Our target is a thioredoxin from Halobacteriales.

Target sequence: MTVPELEELVEAEPAVLAEFYSRSCPACDAQEPILGGVAREYEGVVAMVDPGEDFSALSEYGIRSTPSFVRFEEGEPAGTLADGVVGADRLLEFARTGAN

Starting nanobody, numbered sequentially along the chain: EVQLVESGGGLVQAGGSLRLSCAASGFTFEIDRTTWYRQAPGKEREWVAAIDSDGSTNYADSVKGRFTISRDNSKNTVYLQMNSLKPEDTAVYYCNVQWFDDYGALNFYWGQGTQVTVSS

Computed backbone of the complex, before any changes:
Amino acid sequence: MTVPELEELVEAEPAVLAEFYSRSCPACDAQEPILGGVAREYEGVVAMVDPGEDFSALSEYGIRSTPSFVRFEEGEPAGTLADGVVGADRLLEFARTGAN
Amino acid sequence: EVQLVESGGGLVQAGGSLRLSCAASGFTFEIDRTTWYRQAPGKEREWVAAIDSDGSTNYADSVKGRFTISRDNSKNTVYLQMNSLKPEDTAVYYCNVQWFDDYGALNFYWGQGTQVTVSS
């Protein structure tokens, strides 16, 4: 989905885990199946967001790499995680608690 | 320490030229792409031009034929030659660099910006 679509989603859903990813990004490719597993277990909504060429929109979240994750609670950003390819247990804990 | 410093901005009359520089230091990986953006007051940041590690270049339609992006690898510096400047080119110009790390993650870093003002 796009950044504007994510903005609509976070207003509609109480809890969202967003992945920001880039095309032609090996770590993003490796992250995808792991995120699929997390999406099956996570209580909130998981979104995959492609910023396209508009990397300036990511500066609002302090994102400086992809893949990166932002958790949203009640429509507000509530934490950021970027550490290359993030394992499923760590990612799920981040989504639920903001621990990283 | 990673640093990215834009310079070369200033005040110039319409039809004039400026050359912006984006000097990179402290990077441990080869830079994959350097991109110039600009932001006029009250407007969103706009993509302008990019140069890839293989030397390929791309330009926004609004600057094509007037701006030229180039790189000096010996100085780890990317340039934006701006010719035939117009008042609508007035903006703060930012460079952005991106690179891939050992895990294949894409990283990027923004400079602080340099002001370009084109008077009519």
């Amino acid at each position: 989905m796009t950044v504007p679509e994510l903005e609509e989603l976070v207003e509609a859903e109480p809890a969202v885990l967003a992945e920001f990813y880039s095309r032609s990004c090996p770590a993003c490719d490796a992250q995808e199946p792991i995120l699929g597993g997390v999406a099956r277990e996570y209580e909130g909504v998981v979104a995959m967001v492609d910023p396209g060429e508009d990397f300036s929109a990511l500066s609002e979240y302090g994102i400086r790499s992809t893949p990166s994750f932002v958790r949203f609670e009640e429509g507000e950003p509530a934490g950021t995680l970027a550490d290359g390819v993030v394992g499923a247990d760590r990612l799920l804990e981040f989504a639920r608690t903001g621990a990283n | 320490e990673v640093q990215l410093v834009e310079s070369g901005g200033g005040l110039v009359q319409a039809g004039g030229s400026l050359r912006l520089s984006c000097a990179a230091s402290g990077f441990t990986f080869e830079i994959d792409r350097t991109t110039w953006y600009r932001q006029a007051p009250g407007k969103e940041r706009e993509w302008v031009a990019a140069i890839d590690s293989d030397g390929s270049t791309n330009y926004a339609d609004s600057v094509k034929g007037r701006f030229t992006i180039s790189r000096d690898n010996s100085k780890n510096t990317v340039y934006l030659q701006m010719n035939s400047l117009k008042p609508e080119d007035t903006a703060v110009y930012y460079c952005n660099v991106q690179w891939f790390d050992d895990y294949g993650a894409l990283n990027f870093y923004w400079g602080q910006g340099t002001q370009v003002t084109v008077s009519s």

Every structure and every effect on binding here is a computer prediction, and none has been measured.

## Position 105

We begin in the binder's CDR3 with p.Ala105Ser, where alanine grazes the target's Ala27, Thr66 and Pro67. Were the binder to take on this swap, the predicted result would be improved binding, so it becomes the running best.

Serine also brushes the target's Gly84, while the binder's Phe108 trades target Ile63 for Thr66. A small polar side chain may suit this spot beside the target's loops, though no new hydrogen bond appears.

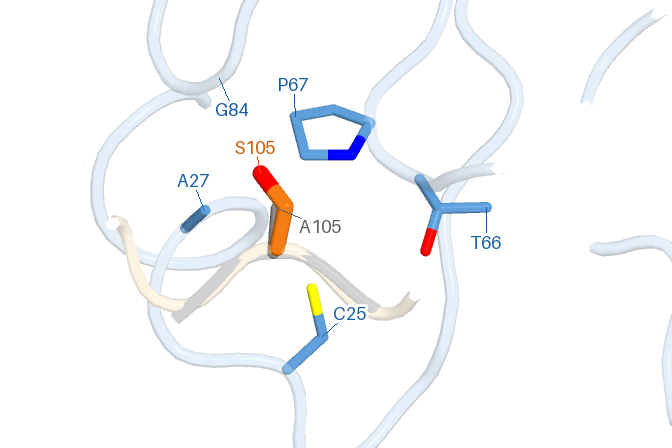
Here is p.Ala105Ser near target Ala27, Thr66, Pro67 and Gly84, with the old side chain gray, the new one orange and the target's residues blue. In every panel, a dashed line is a polar contact in that particular model; a bond that most other predictions lack is treated as absent in the text.

## Position 106

Next door, p.Leu106Asn replaces a leucine that hydrogen-bonds to the target's Thr66, backbone to backbone. As a variant of the running best, this mutant is predicted to be about equally effective, and we leave it aside.

Asparagine keeps that bond and also rests against the target's Ser22, hydrogen-bonding to it. The new bond may only repay the cost of pulling an amide out of water.

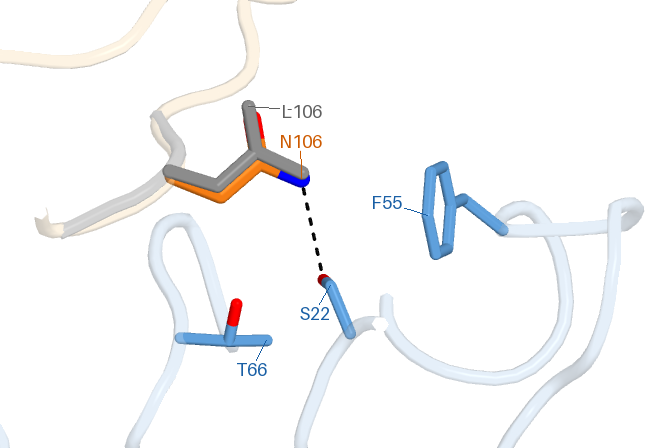
We see p.Leu106Asn with target Ser22, Phe55 and Thr66.

## Position 104

Now take p.Gly104Val, at a CDR3 glycine whose backbone bonds to that of the target's Ala27. What it produces, in the model, is weaker binding, so glycine stays.

The mutant has no reliable placement on the target. Valine may crowd the start of the target's helix or resist a backbone shape that comes easily to glycine.

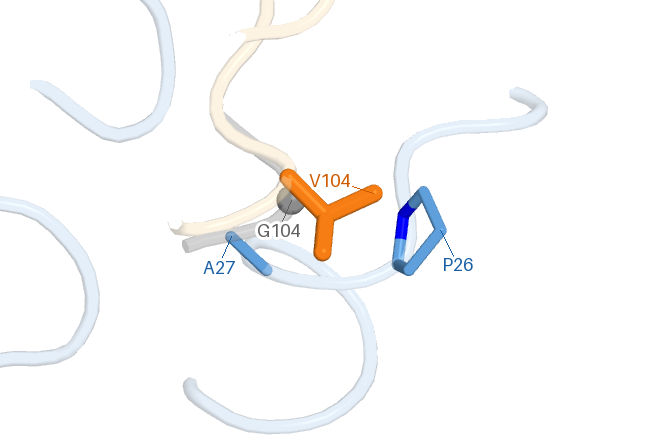
This is p.Gly104Val beside target Pro26 and Ala27.

## Position 103

With p.Tyr103Gly, we remove a CDR3 ring that only skims the target's Ala27. Carrying this swap, the binder forms a predicted interaction stronger than that of the running best, and takes its place.

Glycine skims Ala27 too, so the contacts don't explain the gain. Perhaps added flexibility helps the loop settle.

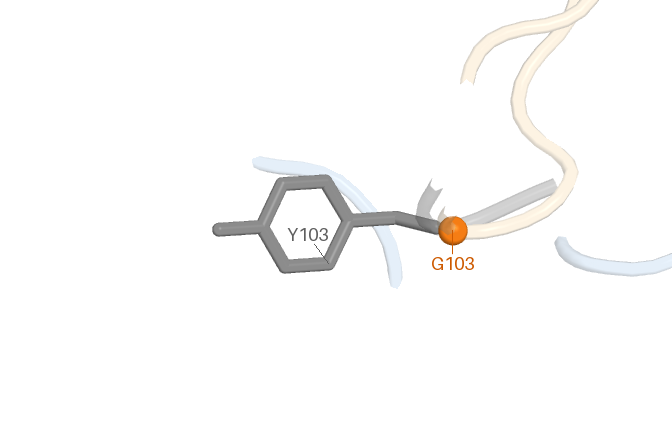
Here p.Tyr103Gly appears with no target residue close enough to draw.

## Positions 107 and 108

This mutant pairs p.Asn107Glu with p.Phe108Asp in CDR3. Asn107 lightly meets the target's Arg64 and Ser65. Phe108 lies against both, along with Phe55, Leu58 and Ile63, and shares a backbone hydrogen bond with Arg64. Predicted binding after these swaps is far weaker, and we keep neither.

No convincing complex emerges. Putting a charge into a largely hydrophobic patch is the likely problem, but the swaps aren't separated here.

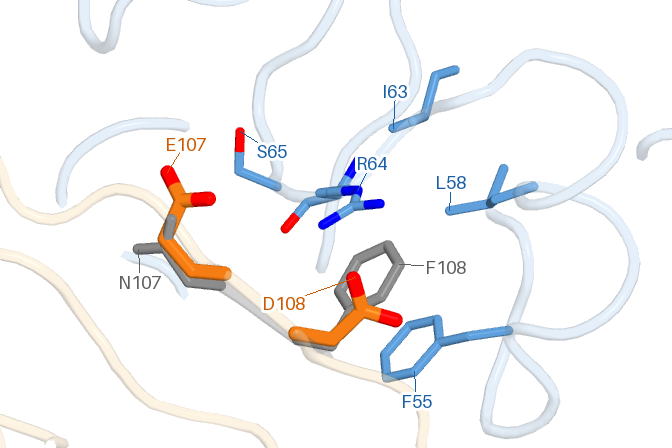
The p.Asn107Glu and p.Phe108Asp mutant is laid onto the earlier design's pose, by target Phe55, Leu58, Ile63, Arg64 and Ser65.

## Position 107

Consider p.Asn107Trp, at that same asparagine on the fringe of the target's Arg64 and Ser65. Were the binder to adopt it, we would expect essentially no change in binding, so the running best stands.

Tryptophan lies against both residues. Elsewhere, the binder's Tyr109 reaches target Arg64 and its Trp110 reaches Asp54, but contacts with target Ser56 and a bond to the Phe55 backbone disappear. Gains and losses seem to cancel.

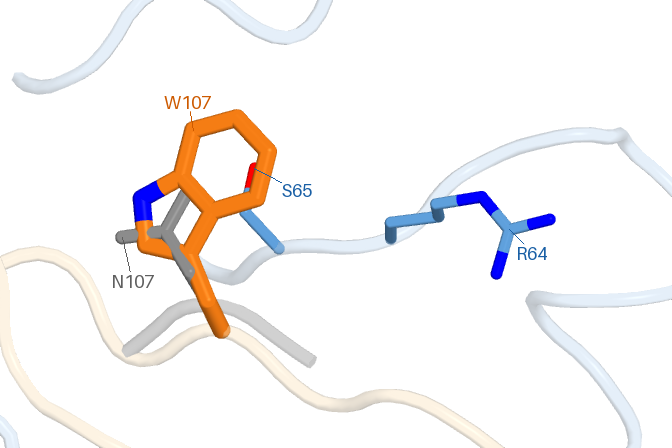
We see p.Asn107Trp beside target Arg64 and Ser65.

## Positions 104 and 106

Here p.Gly104Asp joins p.Leu106Tyr, at residues whose backbones bond to the target's Ala27 and Thr66, respectively. As a variant of the running best, this is a much weaker binder in the prediction, and we drop it.

The model cannot place it with confidence. Added charge or bulk could disturb the loop's close approach, and either swap might be responsible.

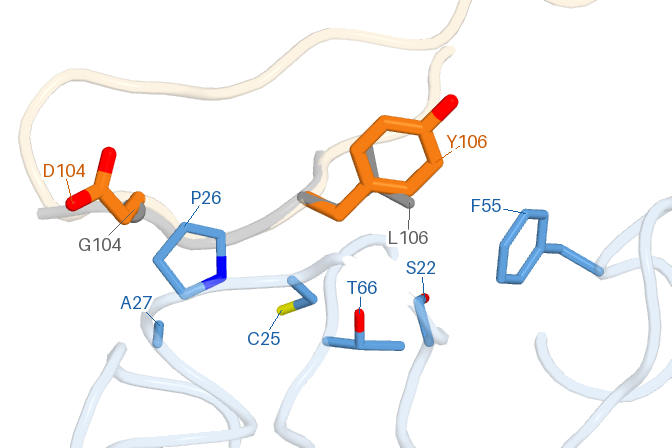
This view shows p.Gly104Asp and p.Leu106Tyr near target Ser22, Pro26, Ala27, Phe55 and Thr66.

## Position 104

The swap p.Gly104Ile changes only the glycine bonded to the target's Ala27. What it produces is much weaker predicted binding, and glycine remains.

Again there is no dependable pose. Isoleucine, like valine, branches right next to the backbone, which may be especially awkward here.

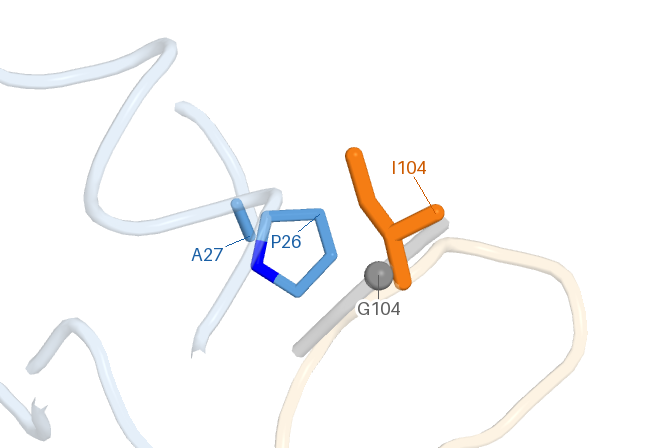
Here is p.Gly104Ile beside target Pro26 and Ala27.

## Position 105

With p.Ser105Pro, we replace the serine that brushes the target's Ala27, Thr66, Pro67 and Gly84. Carrying proline, the binder forms a computed interaction far weaker than that of the running best, so serine stays.

The binding geometry becomes uncertain. Proline restricts the backbone and lacks an amide hydrogen, so it plausibly distorts the loop between the bonds made by binder residues 104 and 106.

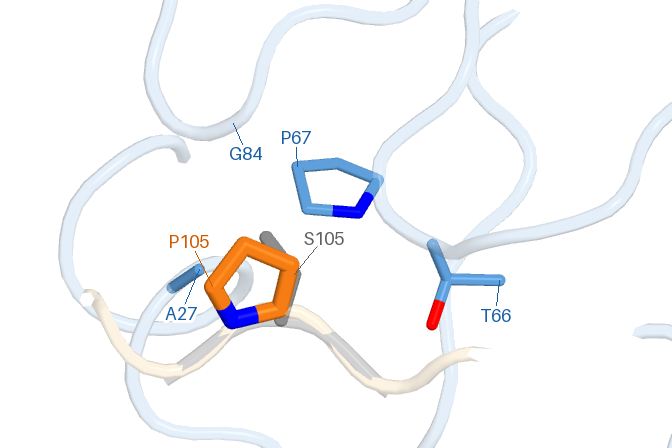
We see p.Ser105Pro with target Ala27, Thr66, Pro67 and Gly84.

## Position 104

We revisit p.Gly104Val, now with glycine at binder position 103, and with Gly104 still bonded to the target's Ala27. Modelled binding after this swap is far weaker, and we discard it.

Once more, no pose is trustworthy. A flexible neighbor apparently does not make room for valine.

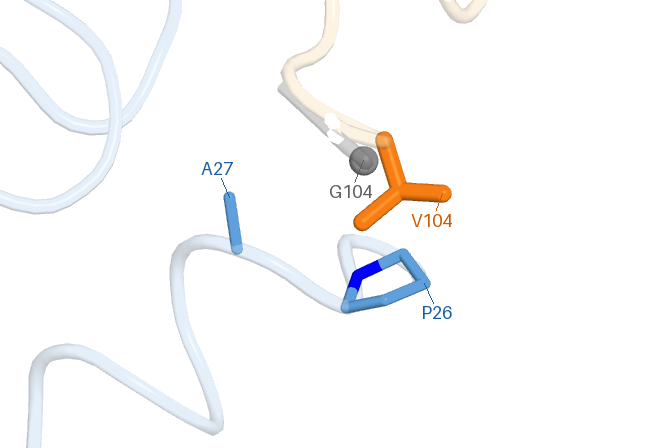
This is p.Gly104Val by target Pro26 and Ala27.

## Positions 58 and 96

This mutant combines p.Asn58Asp in CDR2 with p.Asn96Leu at the base of CDR3. Neither asparagine has a lasting contact with the target. Were the binder to take on both, the predicted result would be a large improvement, and this becomes the running best.

Asp58 still makes no steady contact, but Leu96 settles against the target's Phe55. The binder's Trp110 gains a hydrogen bond to target Ser59, while contacts with Ser56 and the binder's Tyr37 bond to the Phe55 backbone are lost. Covering an aromatic ring with leucine is an appealing explanation, though we cannot divide the credit between the swaps.

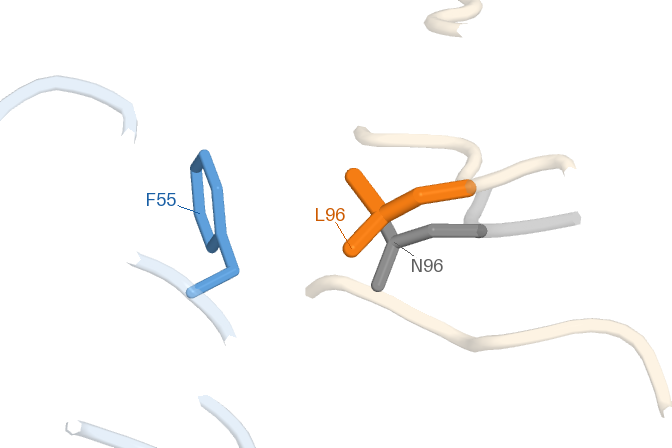
Here is p.Asn96Leu beside target Phe55.

## Position 96

Now p.Leu96Lys replaces that leucine resting on the target's Phe55. As a variant of the running best, it is predicted to bind far more weakly, so we retain leucine.

Lysine forms a salt bridge with the target's Glu53. But Phe55 loses the binder's residues 96, 98 and 108, picking up Tyr37 and Arg45 instead. The salt bridge apparently cannot pay for disrupting that hydrophobic cluster.

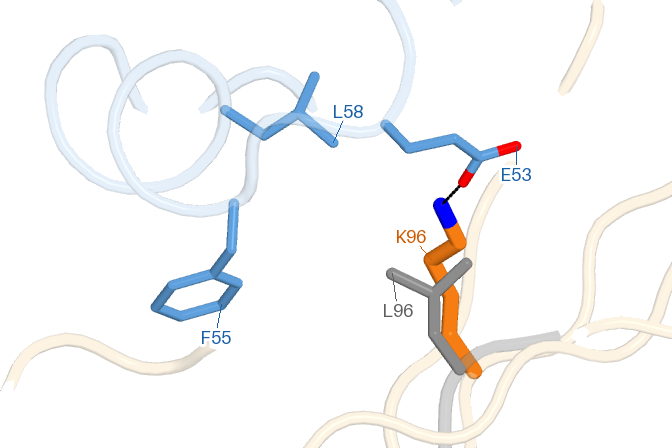
We see p.Leu96Lys with target Glu53, Phe55 and Leu58.

## Position 107

Here p.Asn107Glu comes alone, where asparagine grazes the target's Arg64 and Ser65. What it produces is weaker computed binding, and we pass it over.

Glutamate makes the same faint contacts, with no salt bridge to Arg64, and the binder's Gln98 slips off target Phe55. A nearby opposite charge does not guarantee a useful pairing.

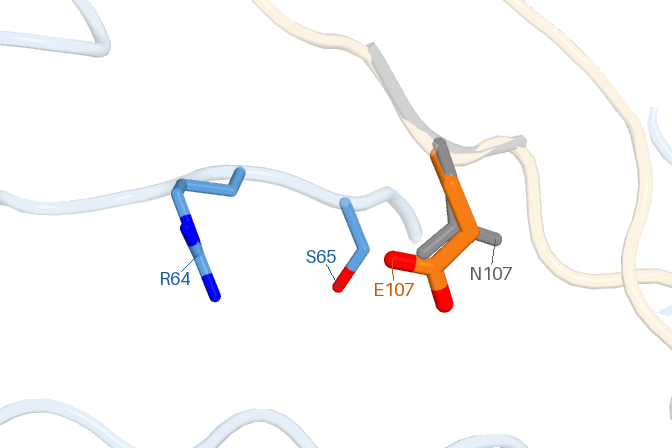
This is p.Asn107Glu near target Arg64 and Ser65.

## Positions 96 and 104

Next, p.Leu96Ile accompanies p.Gly104Phe. The leucine touches the target's Phe55, and the glycine bonds to Ala27. Carrying both swaps, the binder has a predicted interaction far weaker than that of the running best, which stays.

Both contacts survive, and Phe104 adds the target's Pro26, so a large residue can fit here. Yet despite some new framework contacts, the binder's Phe108 loses packing with target Ile63 and Arg64, and its Gln98 leaves Phe55. Either swap could drive this apparently costly shift.

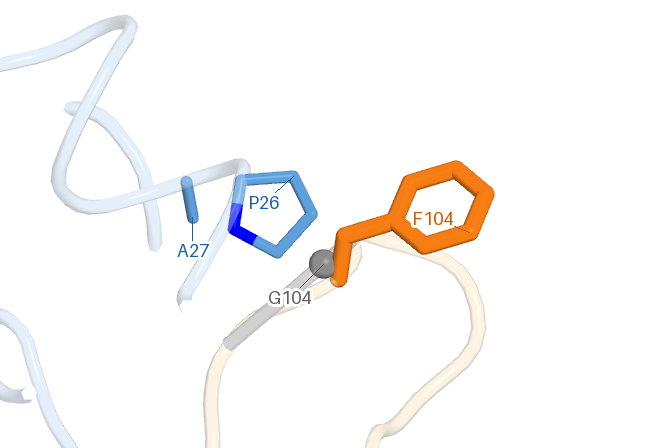
Here is p.Gly104Phe beside target Pro26 and Ala27.

## Positions 35 and 96

Take p.Thr35Ser with p.Leu96Phe. Thr35, in CDR1, just reaches the target's Glu53, while Leu96 sits against Phe55. Binding after these swaps is predicted to be weaker, so neither goes forward.

Ser35 has no steady target contact, and Phe96 still meets Phe55. The lost touch or the bulkier ring could be responsible.

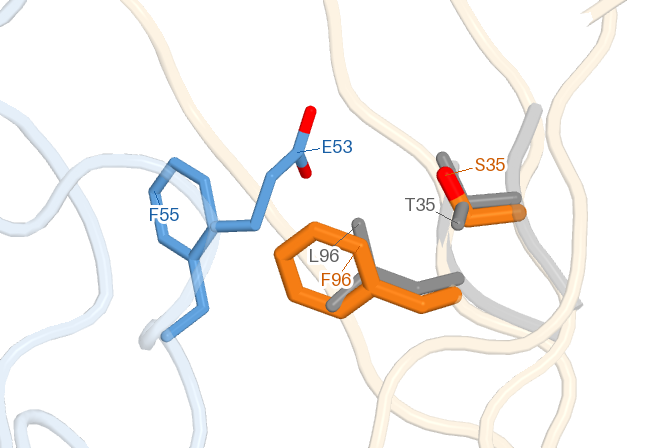
We see p.Thr35Ser and p.Leu96Phe with target Glu53 and Phe55.

## Positions 105 and 108

This mutant carries p.Ser105Val and p.Phe108His. The serine lightly touches the target around Thr66 and Pro67, and the phenylalanine spans Phe55, Leu58 and Ile63 through Ser65. Were the binder to take on both, we would expect a large loss of binding, and we keep neither.

The model finds no convincing arrangement. Valine may crowd the loop, and polar histidine may cover the hydrophobic patch poorly, but we cannot separate the effects.

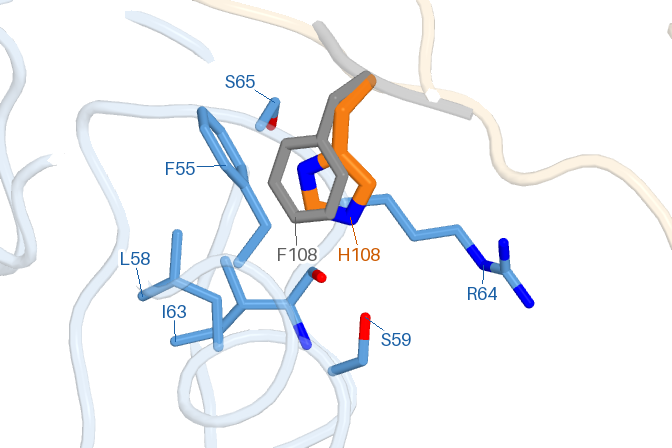
The p.Phe108His swap appears with the mutant laid onto the earlier design's pose, by target Phe55, Leu58, Ile63 and Arg64.

## Position 98

With p.Gln98Glu, we change a CDR3 glutamine lying against the target's Phe55. As a variant of the running best, it is a weaker binder by prediction, so glutamine stays.

Glutamate keeps the contact. With shape nearly unchanged, the likely cost is negative charge beside a hydrophobic ring and near the target's acidic Glu53.

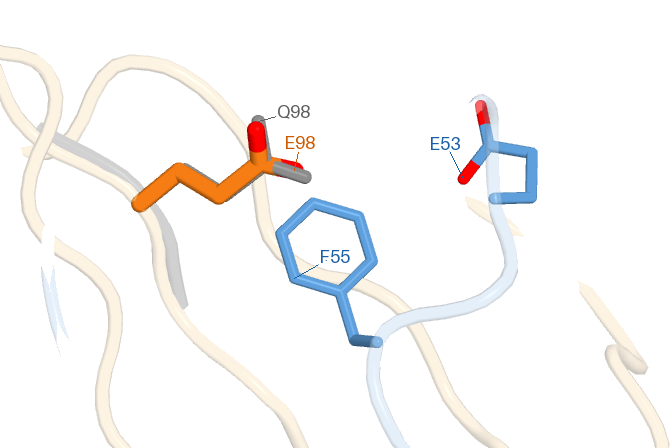
This is p.Gln98Glu near target Glu53 and Phe55.

## Positions 98 and 105

Now p.Gln98Glu comes with p.Ser105Ala. The glutamine touches the target's Phe55, and the serine brushes Ala27, Thr66, Pro67 and Gly84. What the pair produces is far weaker predicted binding, and the running best holds.

Glu98 stays on Phe55, Ala105 no longer reaches Gly84, and the binder's Arg45 regains target Ser56. The drop exceeds that for glutamate alone, which supports serine's value at 105.

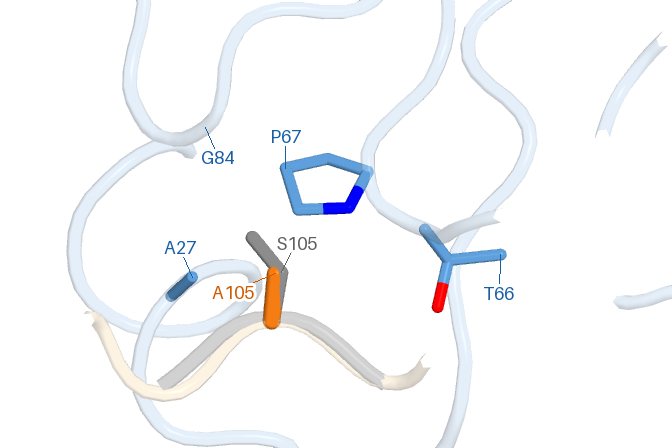
Here is p.Ser105Ala with target Ala27, Thr66, Pro67 and Gly84.

## Position 96

We try p.Leu96Phe by itself, replacing the leucine against the target's Phe55. Carrying it, the binder forms a modelled interaction weaker than that of the running best, so leucine stays.

Phe96 meets Phe55, but the binder's Gln98 loses its contact there. This swap is costly even without p.Thr35Ser, suggesting that size and shape matter alongside hydrophobicity.

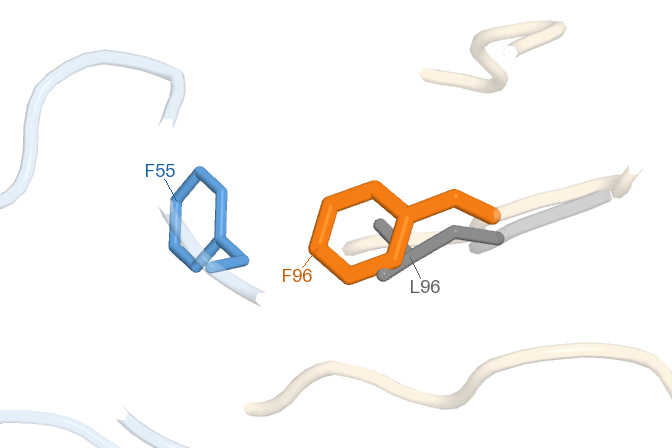
We see p.Leu96Phe beside target Phe55.

## What this target wants

The overall best carries p.Asn58Asp, p.Asn96Leu, p.Tyr103Gly and p.Ala105Ser. It has a confidently modelled interface and is predicted to bind far better than the starting design.

Final sequence: EVQLVESGGGLVQAGGSLRLSCAASGFTFEIDRTTWYRQAPGKEREWVAAIDSDGSTDYADSVKGRFTISRDNSKNTVYLQMNSLKPEDTAVYYCLVQWFDDGGSLNFYWGQGTQVTVSS

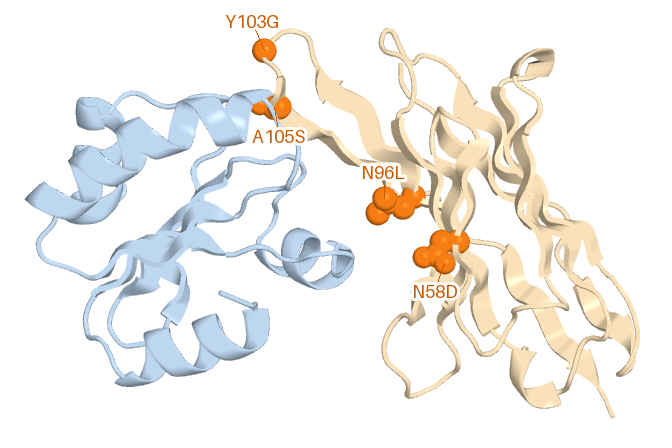
The whole final complex shows the target in pale blue and the binder in pale orange, with side chains that differ from the start as orange spheres.

The predictions favor surrounding the target's Phe55 with uncharged side chains: leucine at binder position 96, glutamine at 98, phenylalanine at 108 and tryptophan at 110. Phe108 also covers target Leu58 and Ile63 through Ser65, while Trp110 hydrogen-bonds to Ser59. Alongside, the binder's Arg33, Tyr37 and Trp47 engage target Glu53, and its Phe100 covers Ser24 through Pro26, although none of these is varied here.

They also favor preserving the backbone bonds from binder positions 104, 106 and 108 to target Ala27, Thr66 and Arg64. Small residues suit the loop's tip, with glycine at 103 and 104 and serine at 105. There is more latitude at 106, which accepts asparagine, and at 107, which accepts tryptophan.

They argue against valine or isoleucine at 104, proline at 105, lysine or phenylalanine at 96, and glutamate at 98 or 107. An extra contact, even a salt bridge, appears to be a poor trade when it disturbs the packing around the target's Phe55.